Designing a nanobody against an AprI/Inh family inhibitor

The target is an AprI/Inh family metalloprotease inhibitor from an unclassified Brevundimonas.

Target sequence: MTTSASTPSQAVPQDAVGLWRISIAGDARGCLLALNLNAANGGYGLLLEDCRLPELSKARSWRMTPSGLELRDEGGAVLTRLGRQTVDAYRAEGGGPAYLMARAPLT

Starting nanobody, numbered sequentially along the chain: EVQLVESGGGLVQAGGSLGLSCSASGLTLSINLNGWYRQAPGKQREFVARIFIDGTKSYADTVKGRFTISRDNAKNTVYLQMNSLKPEDTAVYYCSSIDESQGFYWGQGTLVTVSS

Co-folded model of the target and the binder:
Amino acid sequence: MTTSASTPSQAVPQDAVGLWRISIAGDARGCLLALNLNAANGGYGLLLEDCRLPELSKARSWRMTPSGLELRDEGGAVLTRLGRQTVDAYRAEGGGPAYLMARAPLT
Amino acid sequence: EVQLVESGGGLVQAGGSLGLSCSASGLTLSINLNGWYRQAPGKQREFVARIFIDGTKSYADTVKGRFTISRDNAKNTVYLQMNSLKPEDTAVYYCSSIDESQGFYWGQGTLVTVSS
């Protein structure tokens, strides 16, 4: 389903396309993260820019999950799962680093 | 239709210089984050240089002082001037453009070969 209305309970991959900033609370710098819909390693492609978060620098692809999205390494292993808080904000789930992901406007 | 087209690649002797261009259509580069990456045979694509909307530039440590990124908004074109080239600079060079809402785009690449 690629054209569903954007709501908290039902998101499609197009909703996540674009530029984000991902950080951990207390870090002065994070990563810029651009999400695409090109096919990559069983998911969609991504590009990291200016990334100061070492574990996240391994990210190579992403895909939608029922609660949000996940970032995966080159081998397809999940690096982090991010739960959708709003249309413009995601937050890490589980016991790893407490990532925050928000839209990063360029203008 | 979005298209990025690199040009200017070729064979050059070590110590030489080469200028690359990336022309865009379907995108307005002046409102995007633009950059250059390169991929040597058998290696992962690596960051080379980027230029922000405000003109701020950053470079990979391996090229700092030798390469210069620039942008001509009127021509919708981004450039990479490469000086003091080394054999390890041999790679396919890709331009990139990141649009805040449409995601990112790559060009098809232009080959740079630096002979010793």

All structures and binding outcomes here are computed predictions, not measurements.

The first design changes the binder's glycine 103 to arginine. This CDR3 glycine only grazes the target's Val17, Gly18, Leu35 and Asn36. In the prediction, the substitution appears to compromise binding severely. No reliable binding pose emerges, possibly because a long side chain has no room where the loop passes the target. The starting sequence remains the incumbent, the best design so far.

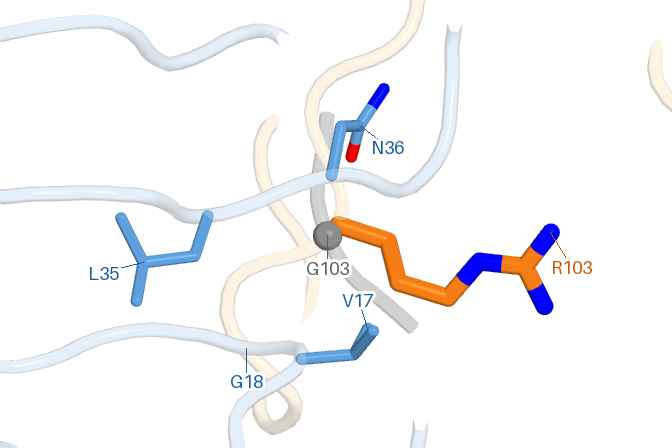
Glycine 103 to arginine, overlaid on the earlier pose near target Val17, Gly18, Leu35 and Asn36, with the old residue gray, the new one orange and target residues blue. Only one of the repeated predictions is pictured each time, with dashes for its possible hydrogen bonds; the discussion ignores those that don't recur across predictions.

The next design changes glutamate 100 to isoleucine and glycine 103 to proline, both in CDR3. Glu100 rests against target Pro105 and Leu106 and hydrogen bonds to the backbones of Leu19 and Leu106. The result is predicted to be a much worse binder, with no dependable pose. Isoleucine has no polar side chain and proline restricts the backbone, so either could be responsible.

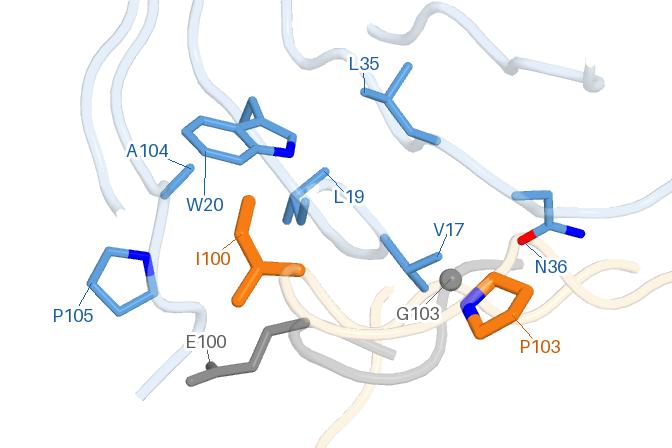
Glutamate 100 to isoleucine and glycine 103 to proline, overlaid on the earlier pose near target Val17, Leu19, Asn36 and Pro105.

Arginine 50 to leucine, in CDR2, comes paired with aspartate 99 to serine, in CDR3. Arg50 forms a salt bridge with target Glu49, while Asp99 just brushes target Gly18 and Leu19. The pair seems to diminish predicted affinity sharply, and the binder cannot be placed with confidence. Losing a positive charge beside an acidic residue is a plausible cause, though the serine may contribute.

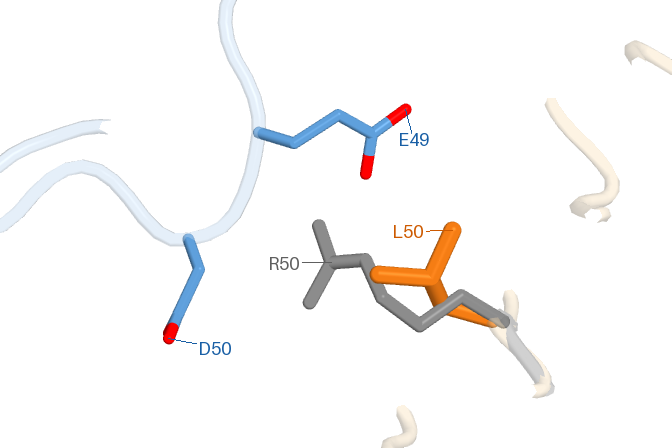
Arginine 50 to leucine, overlaid on the earlier pose beside target Glu49 and Asp50.

Glycine 103 to aspartate puts a short, acidic side chain where the binder skims target Val17, Gly18, Leu35 and Asn36. The modelled interaction loses a great deal of strength against the incumbent, and the pose is again uncertain. Opposite charges fare alike here, which suggests a need for glycine's small size or backbone freedom.

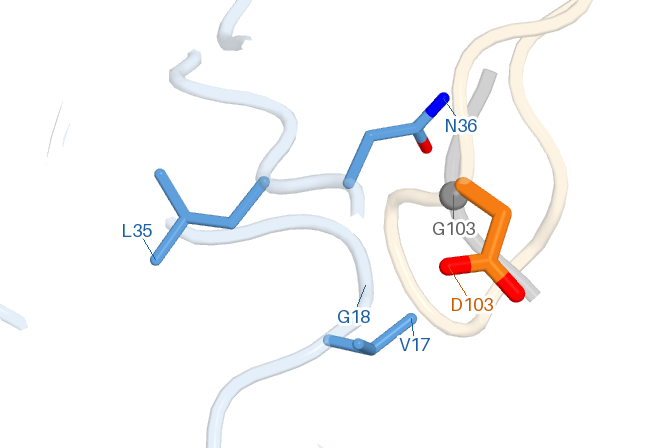
Glycine 103 to aspartate, overlaid on the earlier pose near target Val17, Gly18, Leu35 and Asn36.

Next come leucine 33 to arginine, in CDR1, and glutamine 102 to arginine, in CDR3. Leu33 lies against target Leu106, and Gln102 has only glancing contact with target Val17 and Asn36. With both engineered in, the target is expected to find the nanobody a tighter partner. Arg33 keeps the Leu106 contact and forms salt bridges with target Glu49 and Asp50. The binder's Arg50 now reaches Asp50 too, although its Ile98 leaves target Ala34. Arg102 makes little contact. Better charge pairing is a likely explanation, but this comparison cannot divide the credit. Both substitutions enter the new incumbent.

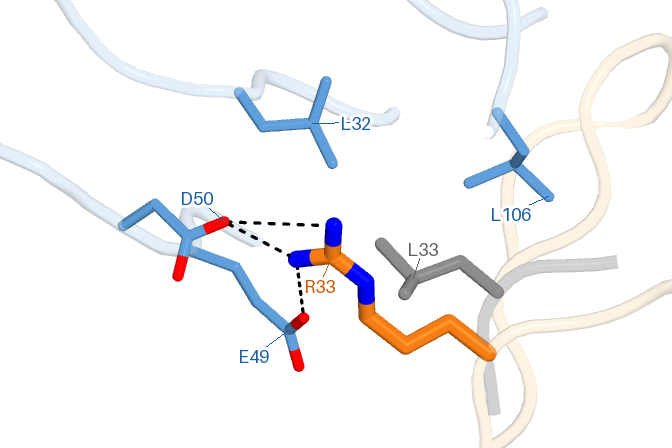
Leucine 33 to arginine, with target Leu32, Glu49, Asp50 and Leu106.

The following design changes glutamate 100 to arginine and glycine 103 to arginine. Glu100 still engages target Leu19, Pro105 and Leu106, while Gly103 sits lightly by target Val17, Gly18, Ala34 and Leu35. According to the computation, the pair appears to weaken binding greatly, leaving no trustworthy pose. Arg103 did the same on its own earlier, so this says little about Arg100.

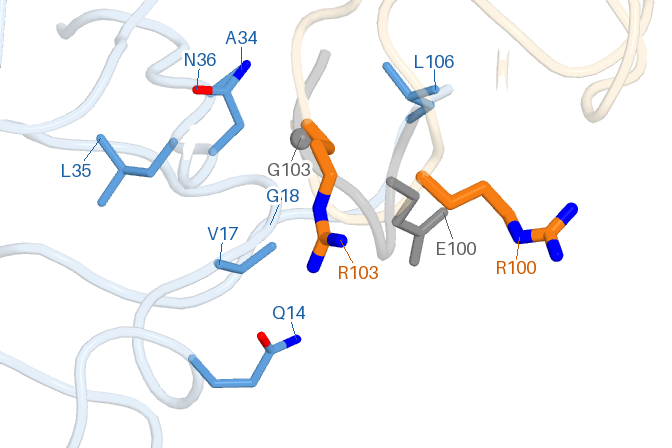
Glutamate 100 to arginine and glycine 103 to arginine, overlaid on the earlier pose near target Val17, Gly18, Leu35 and Leu106.

Aspartate 99 to threonine alters a CDR3 residue that has no consistent target contact in the incumbent. The prediction marks this as probably a better binder. Thr99 itself only brushes target Leu106, but the pose shifts. Framework residues Gln44, Arg45 and Phe47 settle against target Arg60, Leu47 and Glu49, respectively. Meanwhile Arg33 gives up its bridge to target Asp50, and Ile98 leaves target Leu19 and Leu47. The benefit looks indirect, perhaps from a reshaped loop or the removal of a negative charge. Thr99 is carried forward.

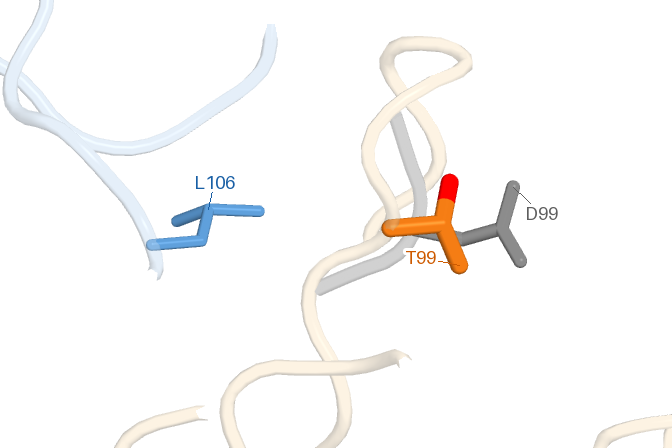
Aspartate 99 to threonine near target Leu106, with the old binder overlaid on the new pose.

Another design returns arginine 33 to leucine and changes serine 58 to arginine in CDR2. Arg33 pairs with target Glu49 and leans on Leu106, whereas Ser58 has no lasting partner. Together they seem to lower predicted affinity. Leu33 contacts target Leu19 and Leu106, and Arg58 meets target Leu32 and bridges to Asp50. However, the binder's Arg50 loses its own bridge to Asp50, and Ile53 loses a backbone hydrogen bond to Leu106. The new contacts apparently do not repay those losses.

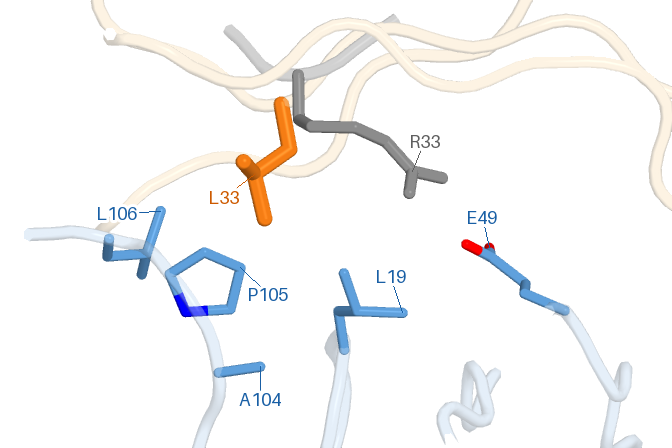
Arginine 33 to leucine, with target Leu19, Glu49, Ala104, Pro105 and Leu106.

Arginine 33 to leucine is then combined with isoleucine 31 to arginine, at a CDR1 position with no regular target contact. The computed interaction is far weaker than the incumbent's. Arg31 scarcely reaches target Leu106, and Leu33 again lies against Leu19 and Leu106. Target Asp50 loses its bridge to Arg50 and now has the binder's Asp61 nearby, so repulsion between like charges may add to the cost.

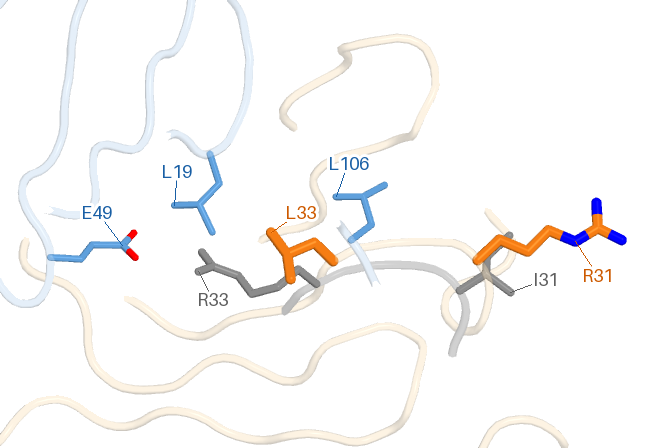
Arginine 33 to leucine and isoleucine 31 to arginine, with target Leu19, Glu49 and Leu106.

Now arginine 33 to leucine is made alone, at the position facing target Glu49 and Leu106. The target is predicted to find this nanobody a looser partner. Leucine adds contact with target Leu19 but cannot pair with Glu49, and the bridge from Arg50 to target Asp50 disappears, as do framework contacts from Gln44 and Arg45. This isolates the value of Arg33 and suggests that charge matters more here than extra hydrophobic contact.

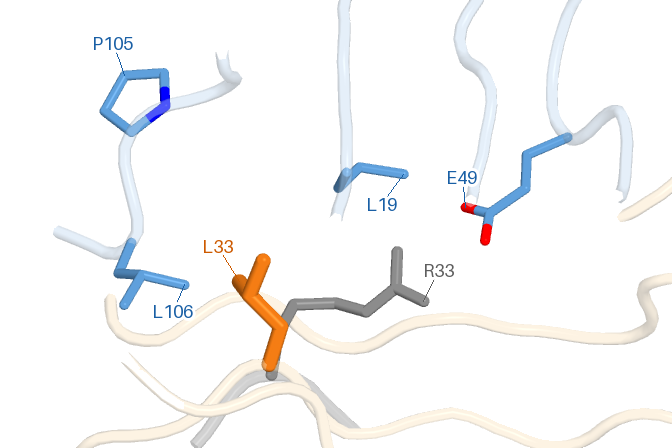
Arginine 33 to leucine, with target Leu19, Glu49, Pro105 and Leu106.

Glycine 103 to arginine returns in the shifted pose, where the glycine lightly touches target Gln14 and Val17. As modelled, it appears to compromise binding heavily, and no credible pose results. The preference for glycine seems to survive the change in its surroundings.

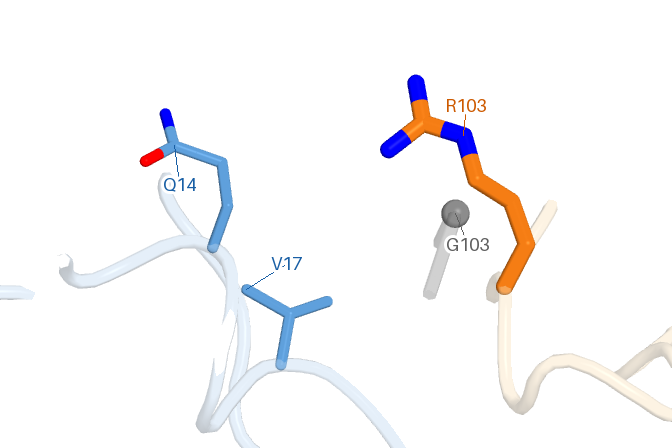
Glycine 103 to arginine, with target Gln14 and Val17.

The next design changes only serine 58 to arginine, at the CDR2 position that lacks a steady partner. It is predicted to be a much worse binder. Arg58 bridges to target Asp50, but Arg50 loses that same partner and Arg33 loses target Glu49. The arginines may be competing for one small acidic patch, which would also fit the milder drop when Arg58 accompanies Leu33.

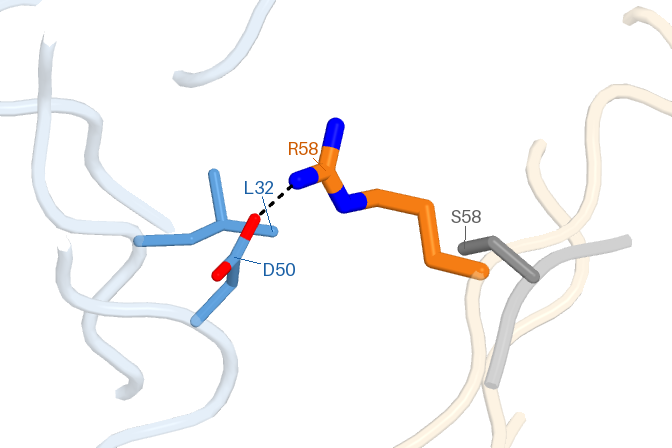
Serine 58 to arginine, with target Leu32 and Asp50.

Arginine 102 to glutamine restores an original CDR3 residue. In the incumbent's pose, Arg102 forms salt bridges with target Asp15 and Asp88, makes a backbone hydrogen bond to Gln14, and lies against the target's like-charged Arg103. The reversal seems to diminish modelled affinity. Gln102 merely skims target Val17, Gly18, Leu35 and Asn36, and the pose shifts, costing contacts from the binder's Arg45, Phe47 and Phe52. Arg102 probably helps anchor the incumbent's orientation through this second acidic patch, and it stays.

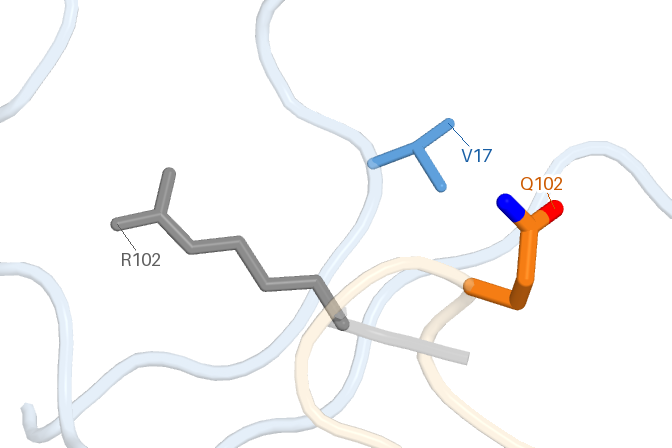
Arginine 102 to glutamine near target Val17, with the old binder overlaid on the new pose.

Isoleucine 53 to glycine, in CDR2, is paired with arginine 33 to leucine. Ile53 rests on target Leu106 and Thr107 and shares a backbone hydrogen bond with Leu106, while Arg33 bridges to Glu49. The predicted interaction loses strength against the incumbent. Gly53 keeps the backbone bond but not the side-chain contacts, and Arg50 again parts from target Asp50. Since Leu33 alone also lowers the prediction, the glycine's share is unclear.

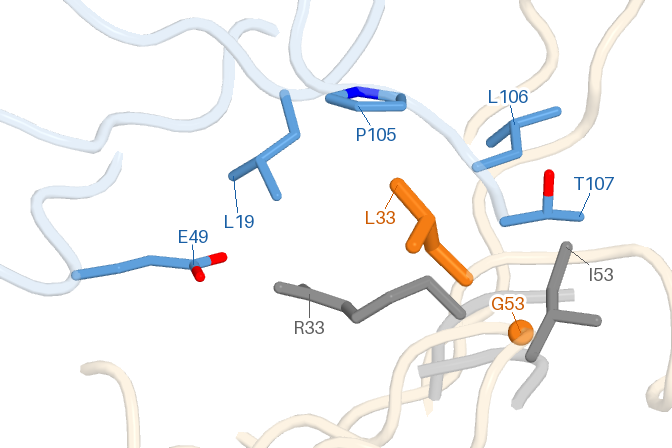
Arginine 33 to leucine and isoleucine 53 to glycine, with target Leu19, Glu49, Leu106 and Thr107.

Phenylalanine 52 to tryptophan enlarges a CDR2 ring that sits against target Leu106 and Thr107. With this substitution, the target is expected to find the binder a tighter partner. Trp52 spans target Leu19, Leu32 and Leu106. The binder's Ile98 regains Leu19 and its Glu100 contacts Leu106, although Asp54 leaves Thr107. The broader ring probably covers this cluster of leucines more fully. This design becomes the incumbent.

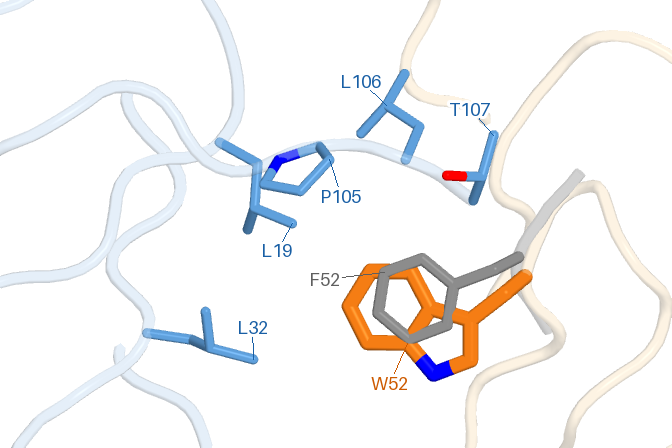
Phenylalanine 52 to tryptophan, with target Leu19, Leu32, Pro105, Leu106 and Thr107.

A further design changes tryptophan 52 to isoleucine and phenylalanine 104 to tryptophan. Trp52 covers the leucine cluster, and Phe104, in CDR3, nestles against target Ala34, Leu35, Asn36 and Leu47. In the prediction, the pair appears to damage binding severely, with no well-defined pose. Isoleucine may cover too little at one site, or tryptophan may crowd the other, and the two effects cannot be separated.

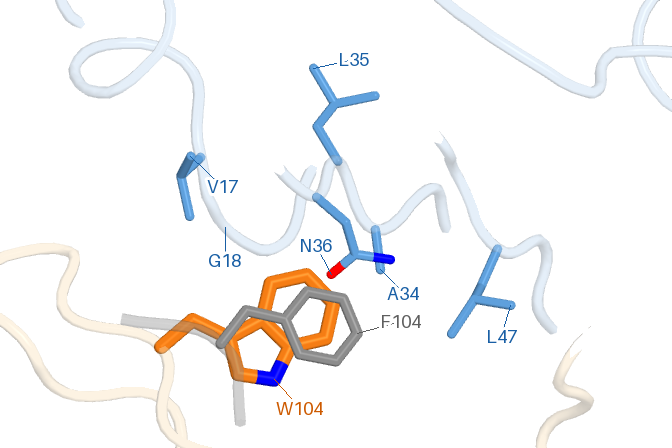
Phenylalanine 104 to tryptophan, with target Val17, Gly18, Ala34, Leu35, Asn36 and Leu47.

The best design overall carries leucine 33 to arginine, phenylalanine 52 to tryptophan, aspartate 99 to threonine and glutamine 102 to arginine. It is predicted to bind far better than the starting nanobody, through a confidently modelled interface.

Final sequence: EVQLVESGGGLVQAGGSLGLSCSASGLTLSINRNGWYRQAPGKQREFVARIWIDGTKSYADTVKGRFTISRDNAKNTVYLQMNSLKPEDTAVYYCSSITESRGFYWGQGTLVTVSS

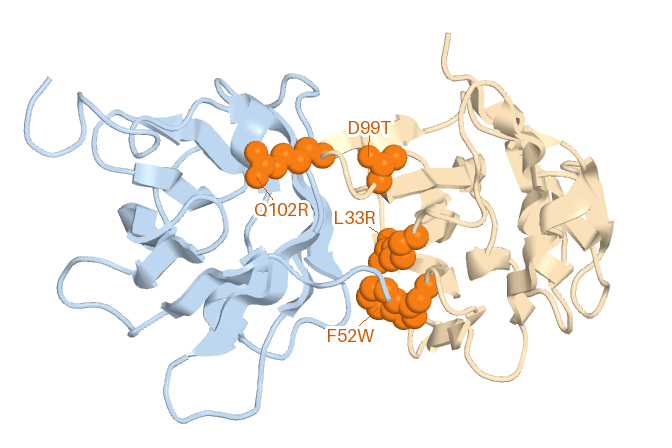
The final complex, with the target pale blue, the binder pale orange and the side chains that differ from the start as orange spheres.

For this target, the predictions favor well-placed positive charges facing two acidic patches. The binder's Arg33 and Arg50 serve the patch at target Glu49 and Asp50, while Arg102 serves target Asp15 and Asp88. They also favor broad hydrophobic cover over target Leu19, Leu32 and Leu106, supplied by a large aromatic at position 52 with Ile53 and Ile98 alongside. Phe104 and the framework's Tyr37, Arg45 and Trp106 gather around target Leu47. At position 99, threonine is preferred to aspartate despite making almost no contact.

The predictions argue against replacing Gly103, since every design with arginine, aspartate or proline there fares far worse. They also disfavor leucine in place of Arg33 and an extra arginine at position 58, where a new salt bridge seems to come at the expense of those already in place.